A phenylalanine, the only aromatic residue in the binding site, stood out among the aliphatic side chains, prolines and scattered charges around it. It belonged to the target, an AbiEi antitoxin C-terminal domain-containing protein from Tersicoccus, and the design set against it was a 69-residue helical minibinder.

Target sequence: MTTVPLLRPGRPFRAEELTIMTRDGVLRRVIQDVYTAIGMPETIALRALALDALLDPVHRRRALVCRATAAWLHLGGAPPPVLDLLVDARRRAKGAAAGLRVHETVCTGIEAAVIAGVLTTTLPQTALDLAQHGGAEDLPVLEATVRAMTAGDRDRLREALAAMPRRPGRCVAVGRLRELLC

Starting binder sequence: MSEEEEEEIEEEEEKLKELESHRLAYEAIRKAAKNQGLEGNKRINKLLKRMMRYTKEELAEIAKRRAKR

Here is the predicted structure of the unmutated complex.
């Protein structure tokens, strides 16, 4: 498996040393306390491996990266301050870590993909989740997510939206997505 | 193979992946420092030497554990 140049607080460097190296212009922060070398291109693989470094073994194998975190994984840009993970309510993972936000649901029918070993929602599923569950602060991320979709992605999103059960979130999702999908 | 031995091997594999990531970071940091005129920066050079020492020590420790198995 290919790896990338990543550094986290611990050995051989403490957090303040990584901060100093970033200030000196030889490192940059990728997300949370994960750093890379300043000249390293930010690819989807780099972002996935940074997330992999932040996830404990239980979440790494069972949880799906979702919502704003999945949008960042797919698109890049400003990293989210908290990692959003989707877990199957029937297979609850024990042990919470700081910087994680765990959403429990029945995961039947959730469209997912694997990127560099990280489980994540697809772009259409990410947009649906943001439209249904996001706050006003997530609307710019939702717009960016929809703009990044292919025509096929948009067709899948329309199908998923039409198939949504009649629940409180459906009307919100339709309202948010109607103009974006034109 | 015991469950305890399997956990030890998995921990070693994760450490080796981390050390390879550190090796790549070492080269990239050296390159970035050169490109920015920081080749003589004592702080950066000291930190780079510490990266190499840590890597050598961790690889030696892994080799010891493997020899005992």

All structures here were modeled, so every effect on binding is a prediction, not a measurement.

The binder's first helix followed the target's N-terminal loop from Thr3 to Leu7 and went on to meet Val26 and Leu27. Its second helix covered that phenylalanine, Phe13, along with the target's Pro12, Ile20 and Met21. Each mutant was made from the best design so far, the baseline, and compared with it.

## Mutant 1: S21Y and H22V

The S21Y, H22V mutant was predicted to engage the target far less strongly than the baseline. The binder's Ser21 had hydrogen-bonded to the backbone of target Val4 and Leu6, while its His22 had rested against target Leu7. The mutant could not be placed reliably, so its contacts were unknown. A tyrosine may be too large where a serine reaches the main chain, but either edit could have been responsible.

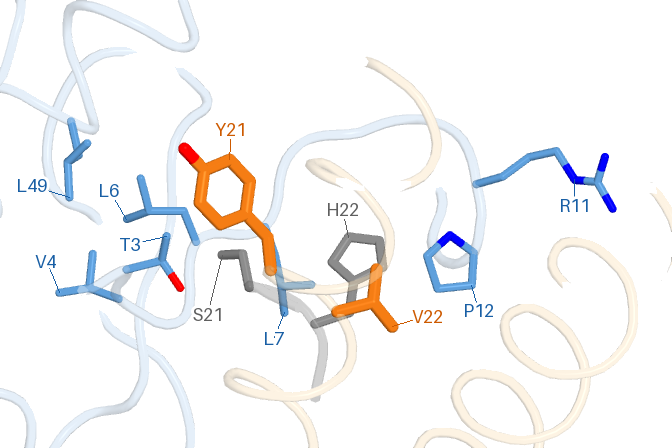
S21Y and H22V near target Val4, Leu6 and Leu7, with old side chains in gray, new ones in orange and target residues in blue. In every panel, a dashed line is a polar contact in that particular model; the text follows the consensus of the predictions, so the two can differ.

## Mutant 2: L47F

For L47F, the computed verdict was a greatly improved binder. Leu47, on the binder's second helix, had touched target Phe13 and Met21. The phenylalanine kept those partners and extended to target Glu17 and Ile20. Nearby, binder Ile44 picked up target Val26, and target Leu7 exchanged binder Ala25 for Met51. Fuller coverage of this mostly nonpolar patch may have helped, as may the shifts around it. L47F entered the baseline.

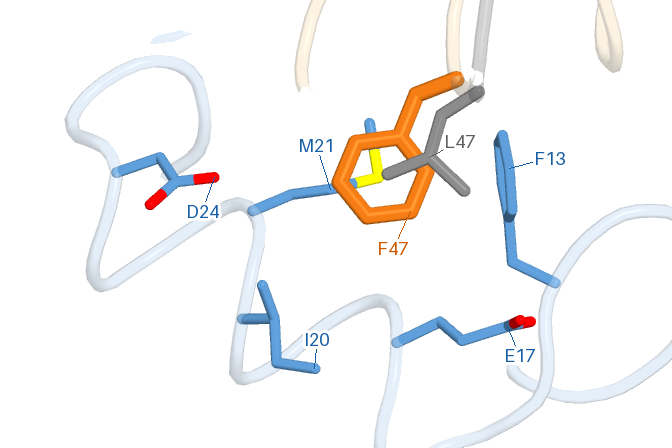
L47F beside target Phe13, Glu17, Ile20 and Met21.

## Mutant 3: K15G and A25G

With K15G and A25G, the modeled binder fell far short of the baseline. Neither lysine nor glycine at binder position 15 held on to the target. Ala25, farther along the first helix, had set its methyl group against target Pro5, which glycine only grazed. Glycine also tends to destabilize helices, so the cost could have come from the weakened contact, a looser helix, or both.

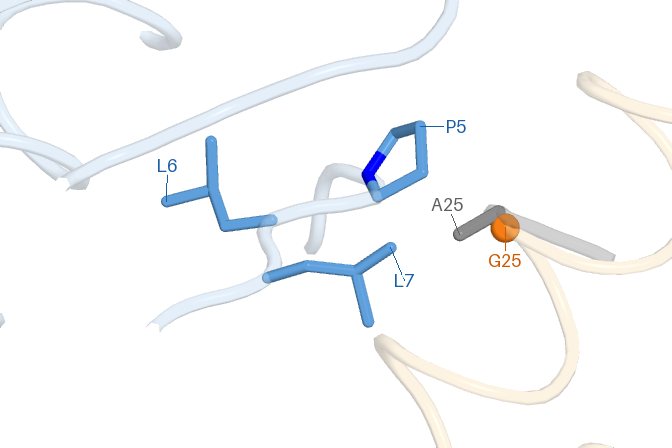
A25G near target Pro5, Leu6 and Leu7.

## Mutant 4: S21P and Y54R

The S21P, Y54R mutant was expected to bind much more weakly than the baseline. Proline at binder position 21 gave up the hydrogen bonds to target Val4 and Leu6, and probably strained the helix. On the second helix, Tyr54 had lain against target Arg11 and Pro12. Arginine instead hydrogen-bonded to the Pro12 backbone and paired with target Glu17, but came close to the like charge of target Arg14. The pose shifted, and neither edit could be blamed alone.

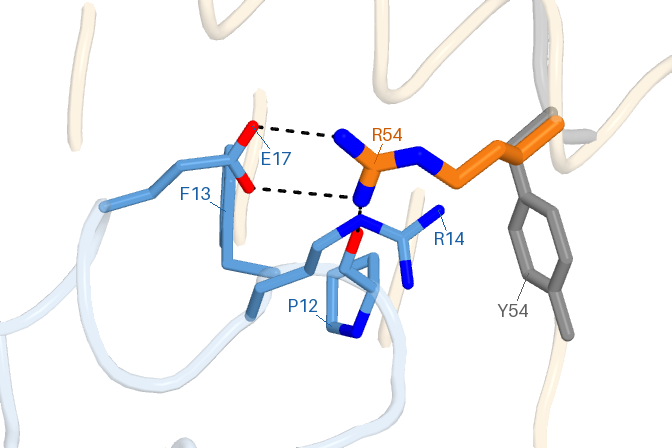
Y54R near target Pro12, Arg14 and Glu17, with the old binder laid onto the new pose.

## Mutant 5: S21I

S21I came out as an impaired binder in the prediction. Isoleucine made nonpolar contact with target Pro5 and Leu6, but had no hydroxyl to bond with the backbone of Val4 and Leu6. The binder's Glu20 also left target Thr3, and its Glu58 lost a salt bridge to target Arg11. This single edit suggested that the loop's main chain needed a small polar partner more than extra hydrocarbon.

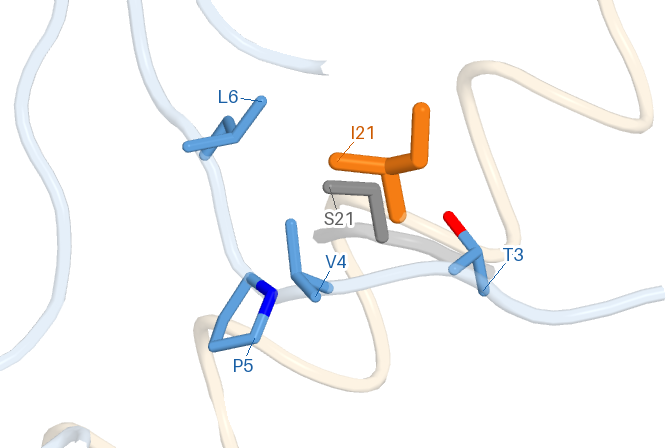
S21I beside target Val4, Pro5 and Leu6.

## Mutant 6: K15W and A25W

The binder carrying K15W and A25W underperformed the baseline in the model. Binder position 15 again stayed clear of the target. Where Ala25 had touched only target Pro5, tryptophan spread across Pro5, Leu6, Leu7, Thr36 and Ala37. The pose changed, however, and binder Ser21 lost its backbone hydrogen bonds. The indole may have levered the helix away from the loop, although it was not tested apart from K15W.

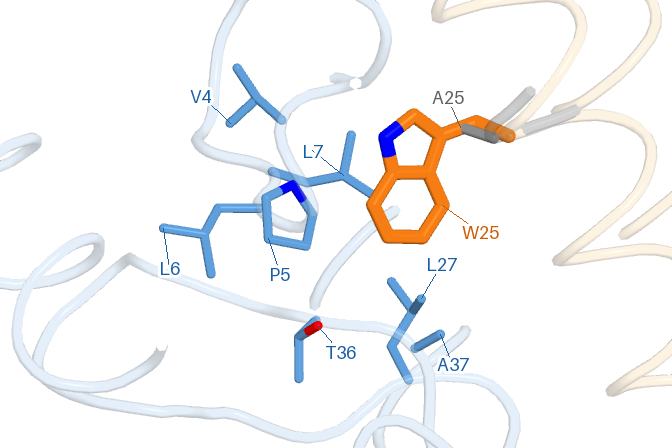
A25W near target Pro5, Leu6, Leu7, Thr36 and Ala37, with the old binder laid onto the new pose.

## Mutant 7: I29L

The I29L mutant was predicted to hold the target less tightly than the baseline. Ile29, on the binder's first helix, had nestled against target Val26 and Leu27. Leucine kept both and added target Met21, while binder Ile44 parted from Val26. Since the two side chains are isomers, the loss plausibly reflected shape, with isoleucine's branch near the backbone fitting this spot better.

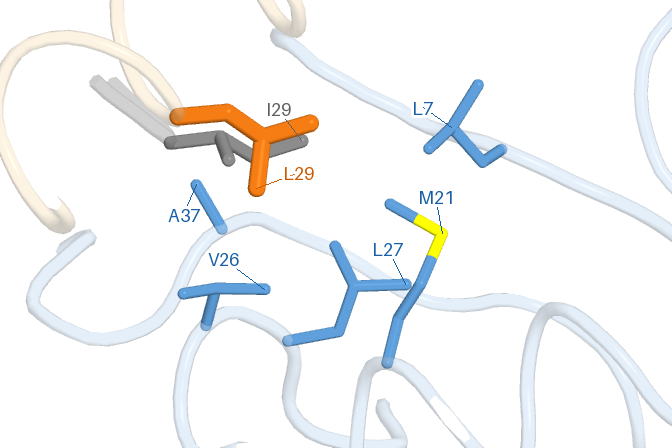
I29L beside target Met21, Val26 and Leu27.

## Mutant 8: R43Y

For R43Y, the modeled result was a severely impaired binder. Arg43, on the binder's second helix, had leaned on target Ile20 and formed a salt bridge with target Asp24. Tyrosine maintained neither, and binder Phe47 and Met51 lost their contacts with target Ile20 and Leu7, respectively. Arginine seems to have suited this site by offering an aliphatic stem to the isoleucine and a positive tip to the carboxylate.

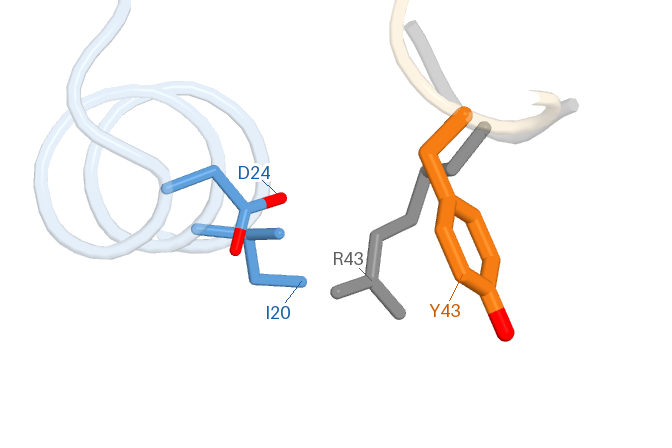
R43Y near target Ile20 and Asp24.

## Mutant 9: K17R and F47N

With K17R and F47N, the binder was computed to outperform the baseline. Lysine at binder position 17 had only brushed target Met1 and Thr3, and arginine likewise brushed Thr3. Asn47 retained target Phe13 and Met21 but gave up Glu17 and Ile20, while binder Ala25 regained target Leu7. These contacts did not readily explain the gain, though they showed that an aromatic ring at 47 was dispensable. Both edits were carried forward.

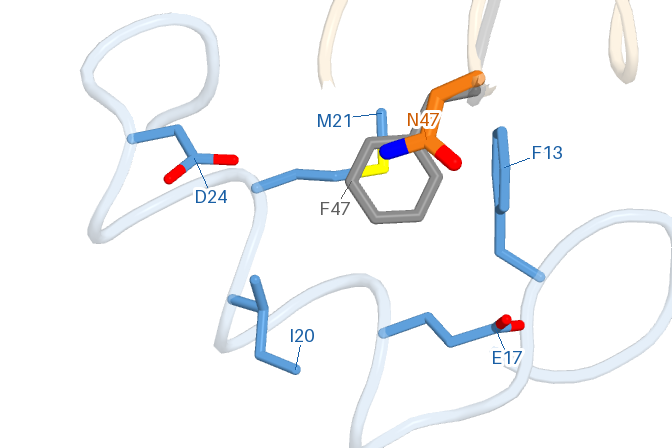
F47N beside target Phe13, Glu17, Ile20 and Met21.

## Mutant 10: H22Q and I29L

The H22Q, I29L mutant had a lower predicted affinity than the new baseline. Glutamine at binder position 22 preserved the histidine's contact with target Leu7 and added a hydrogen bond to the backbone of target Arg11. Leucine at 29 met target Val26 and Leu27, just as isoleucine had. The contacts gave no obvious reason for the decline, but I29L had already been costly once.

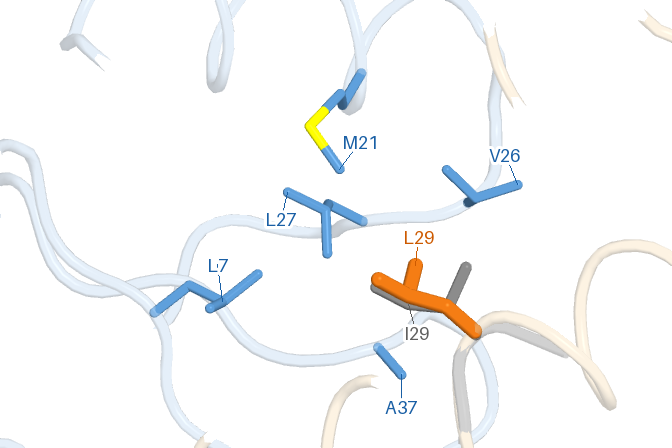
I29L, made together with H22Q, beside target Val26 and Leu27.

## Mutant 11: I29L

On its own in this background, I29L was again judged an impaired binder by the modeling. Leucine added target Ala37 to isoleucine's partners, Val26 and Leu27, while binder Ala28 lost target Met40. The leucine was therefore enough to account for the previous decline, leaving the effect of H22Q uncertain. Once more, fit seemed to matter more than reach.

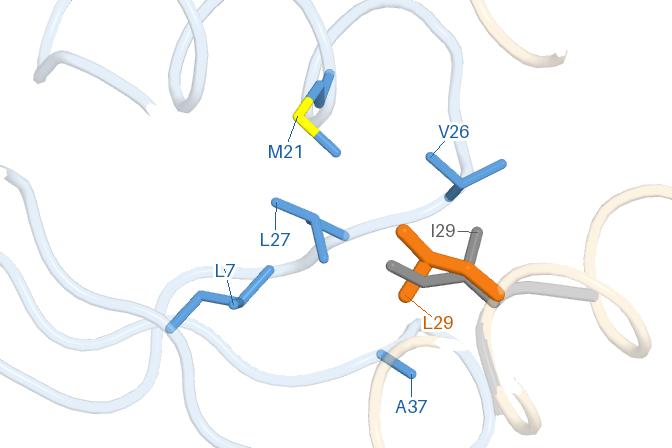
I29L beside target Val26, Leu27 and Ala37.

## Mutant 12: I62T and K68R

With I62T and K68R, the modeled binder performed much like the baseline. Both positions lay toward the end of the binder's second helix and had no lasting contact with the target before or after. That distance presumably explained why a more polar residue and an exchange of positive charges mattered so little. The baseline stayed as it was.

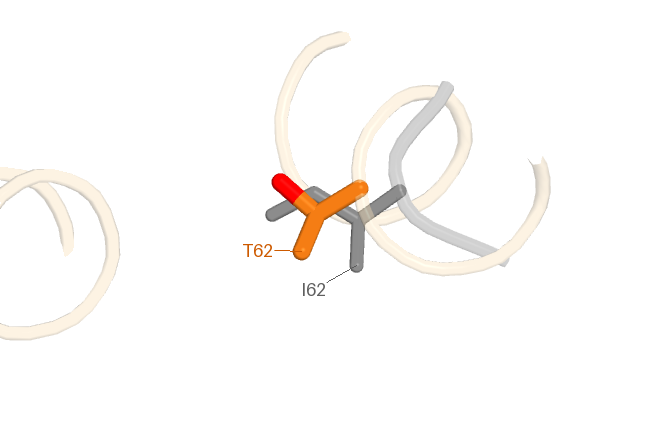
I62T, with no target residue close enough to be drawn.

## Mutant 13: I29H and M51I

The I29H, M51I mutant was predicted to bind far more weakly than the baseline. Histidine at binder position 29 still touched target Val26 and Leu27, but presented a flat, polar ring to aliphatic partners. Met51, on the second helix, had spanned target Leu7 and Phe13, whereas isoleucine reached only Phe13. Binder Ala28 also lost target Met40. Position 29 had already been sensitive, though the damage could not be divided between the edits.

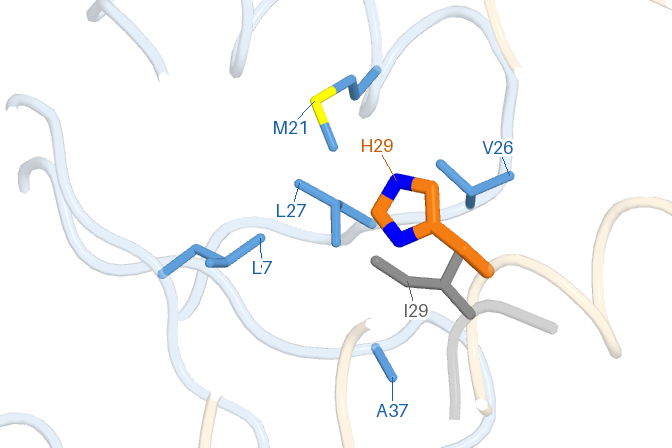
I29H beside target Val26 and Leu27.

## Mutant 14: A32V

The computed verdict on A32V was an essentially equivalent binder. Ala32, late in the binder's first helix, had just skimmed target Ile38, and valine settled against both Val26 and Ile38. Meanwhile, binder Gln36 lost its hydrogen bond to the backbone of target Gly25, and binder Ala28 left target Met40. Gains and losses may have canceled, and the edit was not kept.

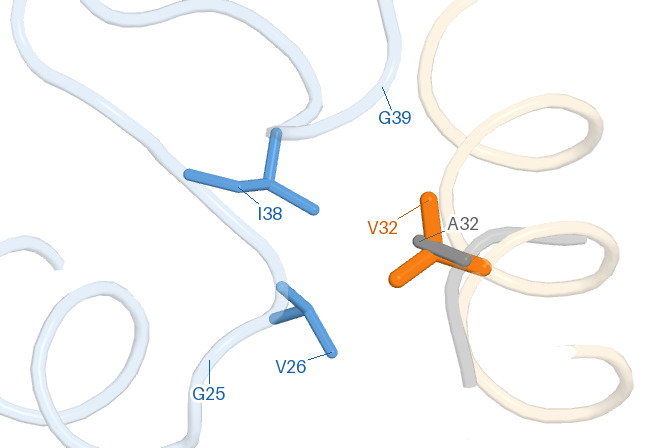
A32V near target Gly25, Val26 and Ile38.

## Mutant 15: M51L

M51L roughly matched the baseline in predicted binding. Leucine at binder position 51 kept target Phe13 and traded Leu7 for Pro12, while binder Ala28 gained target Pro5. Either nonpolar side chain apparently covered Phe13 adequately. The loss of Leu7 was tolerated here, which made it a less convincing explanation for the earlier I29H, M51I result. Met51 was retained.

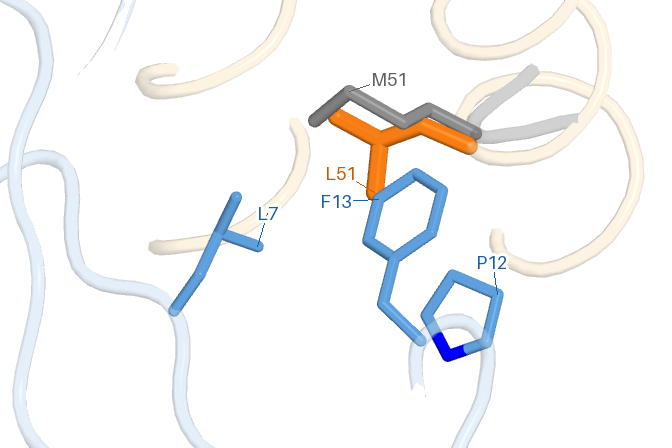
M51L beside target Leu7, Pro12 and Phe13.

## Mutant 16: E18R

The E18R mutant was expected to engage the target about as strongly as the baseline. Glu18, on the binder's first helix, had made only glancing contact with target Arg11, and the new arginine lay near target Arg60. Neighboring positive charges should repel, but flexible side chains at the rim of an interface may escape into solvent. The edit was not adopted.

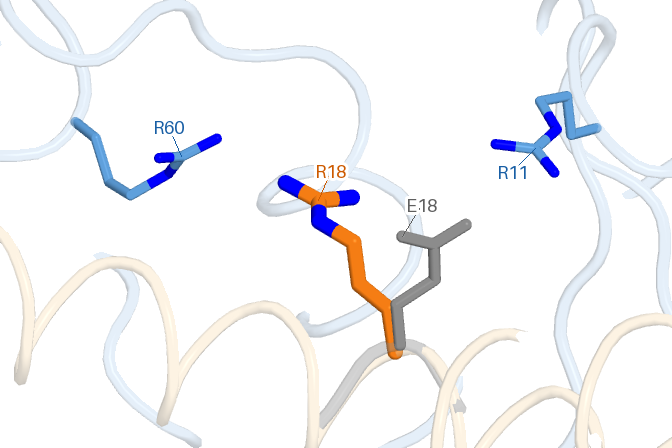
E18R near target Arg11 and Arg60.

## Mutant 17: R17K and M51L

R17K with M51L gave a binder predicted to be about equivalent, and the baseline stood. Where binder Arg17 had grazed target Thr3, lysine formed a salt bridge with target Asp52. Binder Leu51 again met target Pro12 and Phe13 in place of Leu7 and Phe13. Since M51L alone had been neutral, lysine and arginine appeared interchangeable at 17. That pointed indirectly to F47N as the source of the earlier gain.

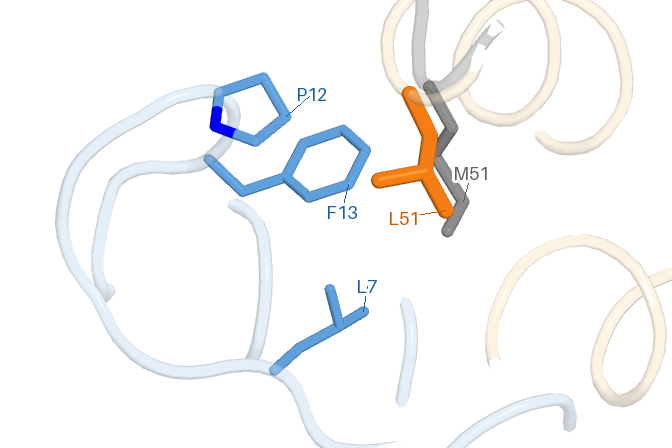
M51L, made together with R17K, beside target Leu7, Pro12 and Phe13.

## Mutant 18: A32M

With A32M, the modeled binder performed about as well as the baseline. Like valine, methionine at binder position 32 turned alanine's faint contact with target Ile38 into firmer contact with Val26 and Ile38. Binder Gln36 again lost its hydrogen bond to target Gly25, and binder Ile29 lost target Leu27. Extra bulk here seemed to displace as much as it added, and alanine stayed.

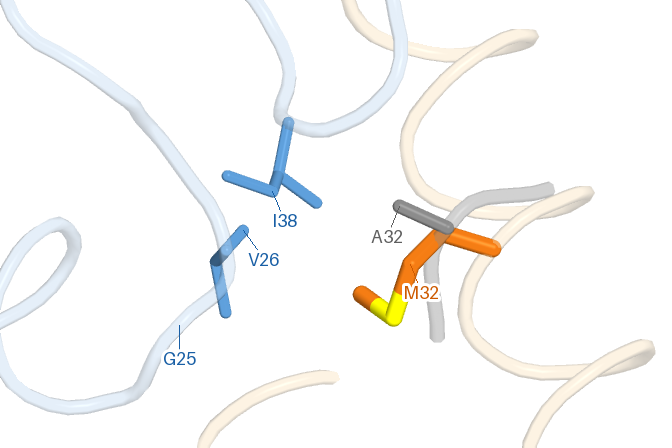
A32M near target Gly25, Val26 and Ile38.

## The final design

The best design overall was mutant 9, which differed from the start by K17R and L47N, the latter reached by way of phenylalanine. It was predicted to bind far better than the starting design, with a confidently modeled interface.

Final binder sequence: MSEEEEEEIEEEEEKLRELESHRLAYEAIRKAAKNQGLEGNKRINKNLKRMMRYTKEELAEIAKRRAKR

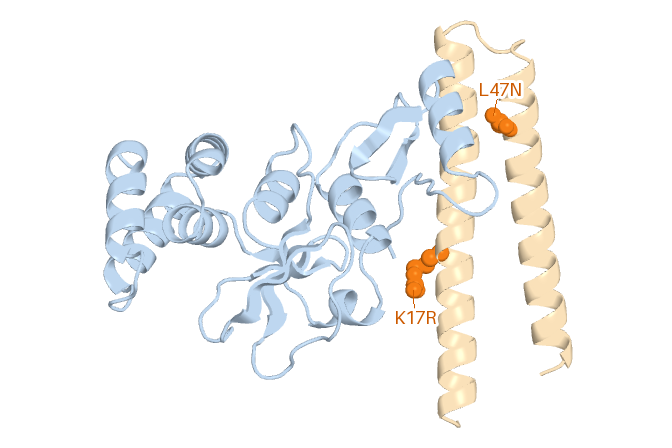
The whole final complex, with the target in pale blue, the binder in pale orange and the side chains that differ from the start as orange spheres.

## What the target wants

On the binder's first helix, the predictions favored a small hydroxyl at 21 to bond with the backbone of target Val4 and Leu6, alanine at 25 against target Pro5 and Leu7, and isoleucine at 29 against target Val26 and Leu27. On the second, they favored arginine at 43, reaching target Ile20 and Asp24, and methionine or leucine at 51 over target Phe13. Position 47, facing target Phe13 and Met21, was where the gains appeared to arise: phenylalanine far outdid leucine, and asparagine, alongside K17R, did better still, so hydrophobic bulk was no simple guide. Binder Arg50 and Tyr54 completed the cover around target Pro12, though neither was tested alone.

The predictions argued against isoleucine at binder position 21, leucine at 29 and tyrosine at 43. With less certainty, because they came in pairs of edits, they also disfavored tyrosine or proline at 21, glycine or tryptophan at 25, and histidine at 29. Binder positions 17, 18, 32, 62 and 68 tolerated the changes tried. Overall, the models favored preserving the hydrogen bonds to the target's N-terminal loop and the salt bridge to its Asp24 over simply adding larger side chains.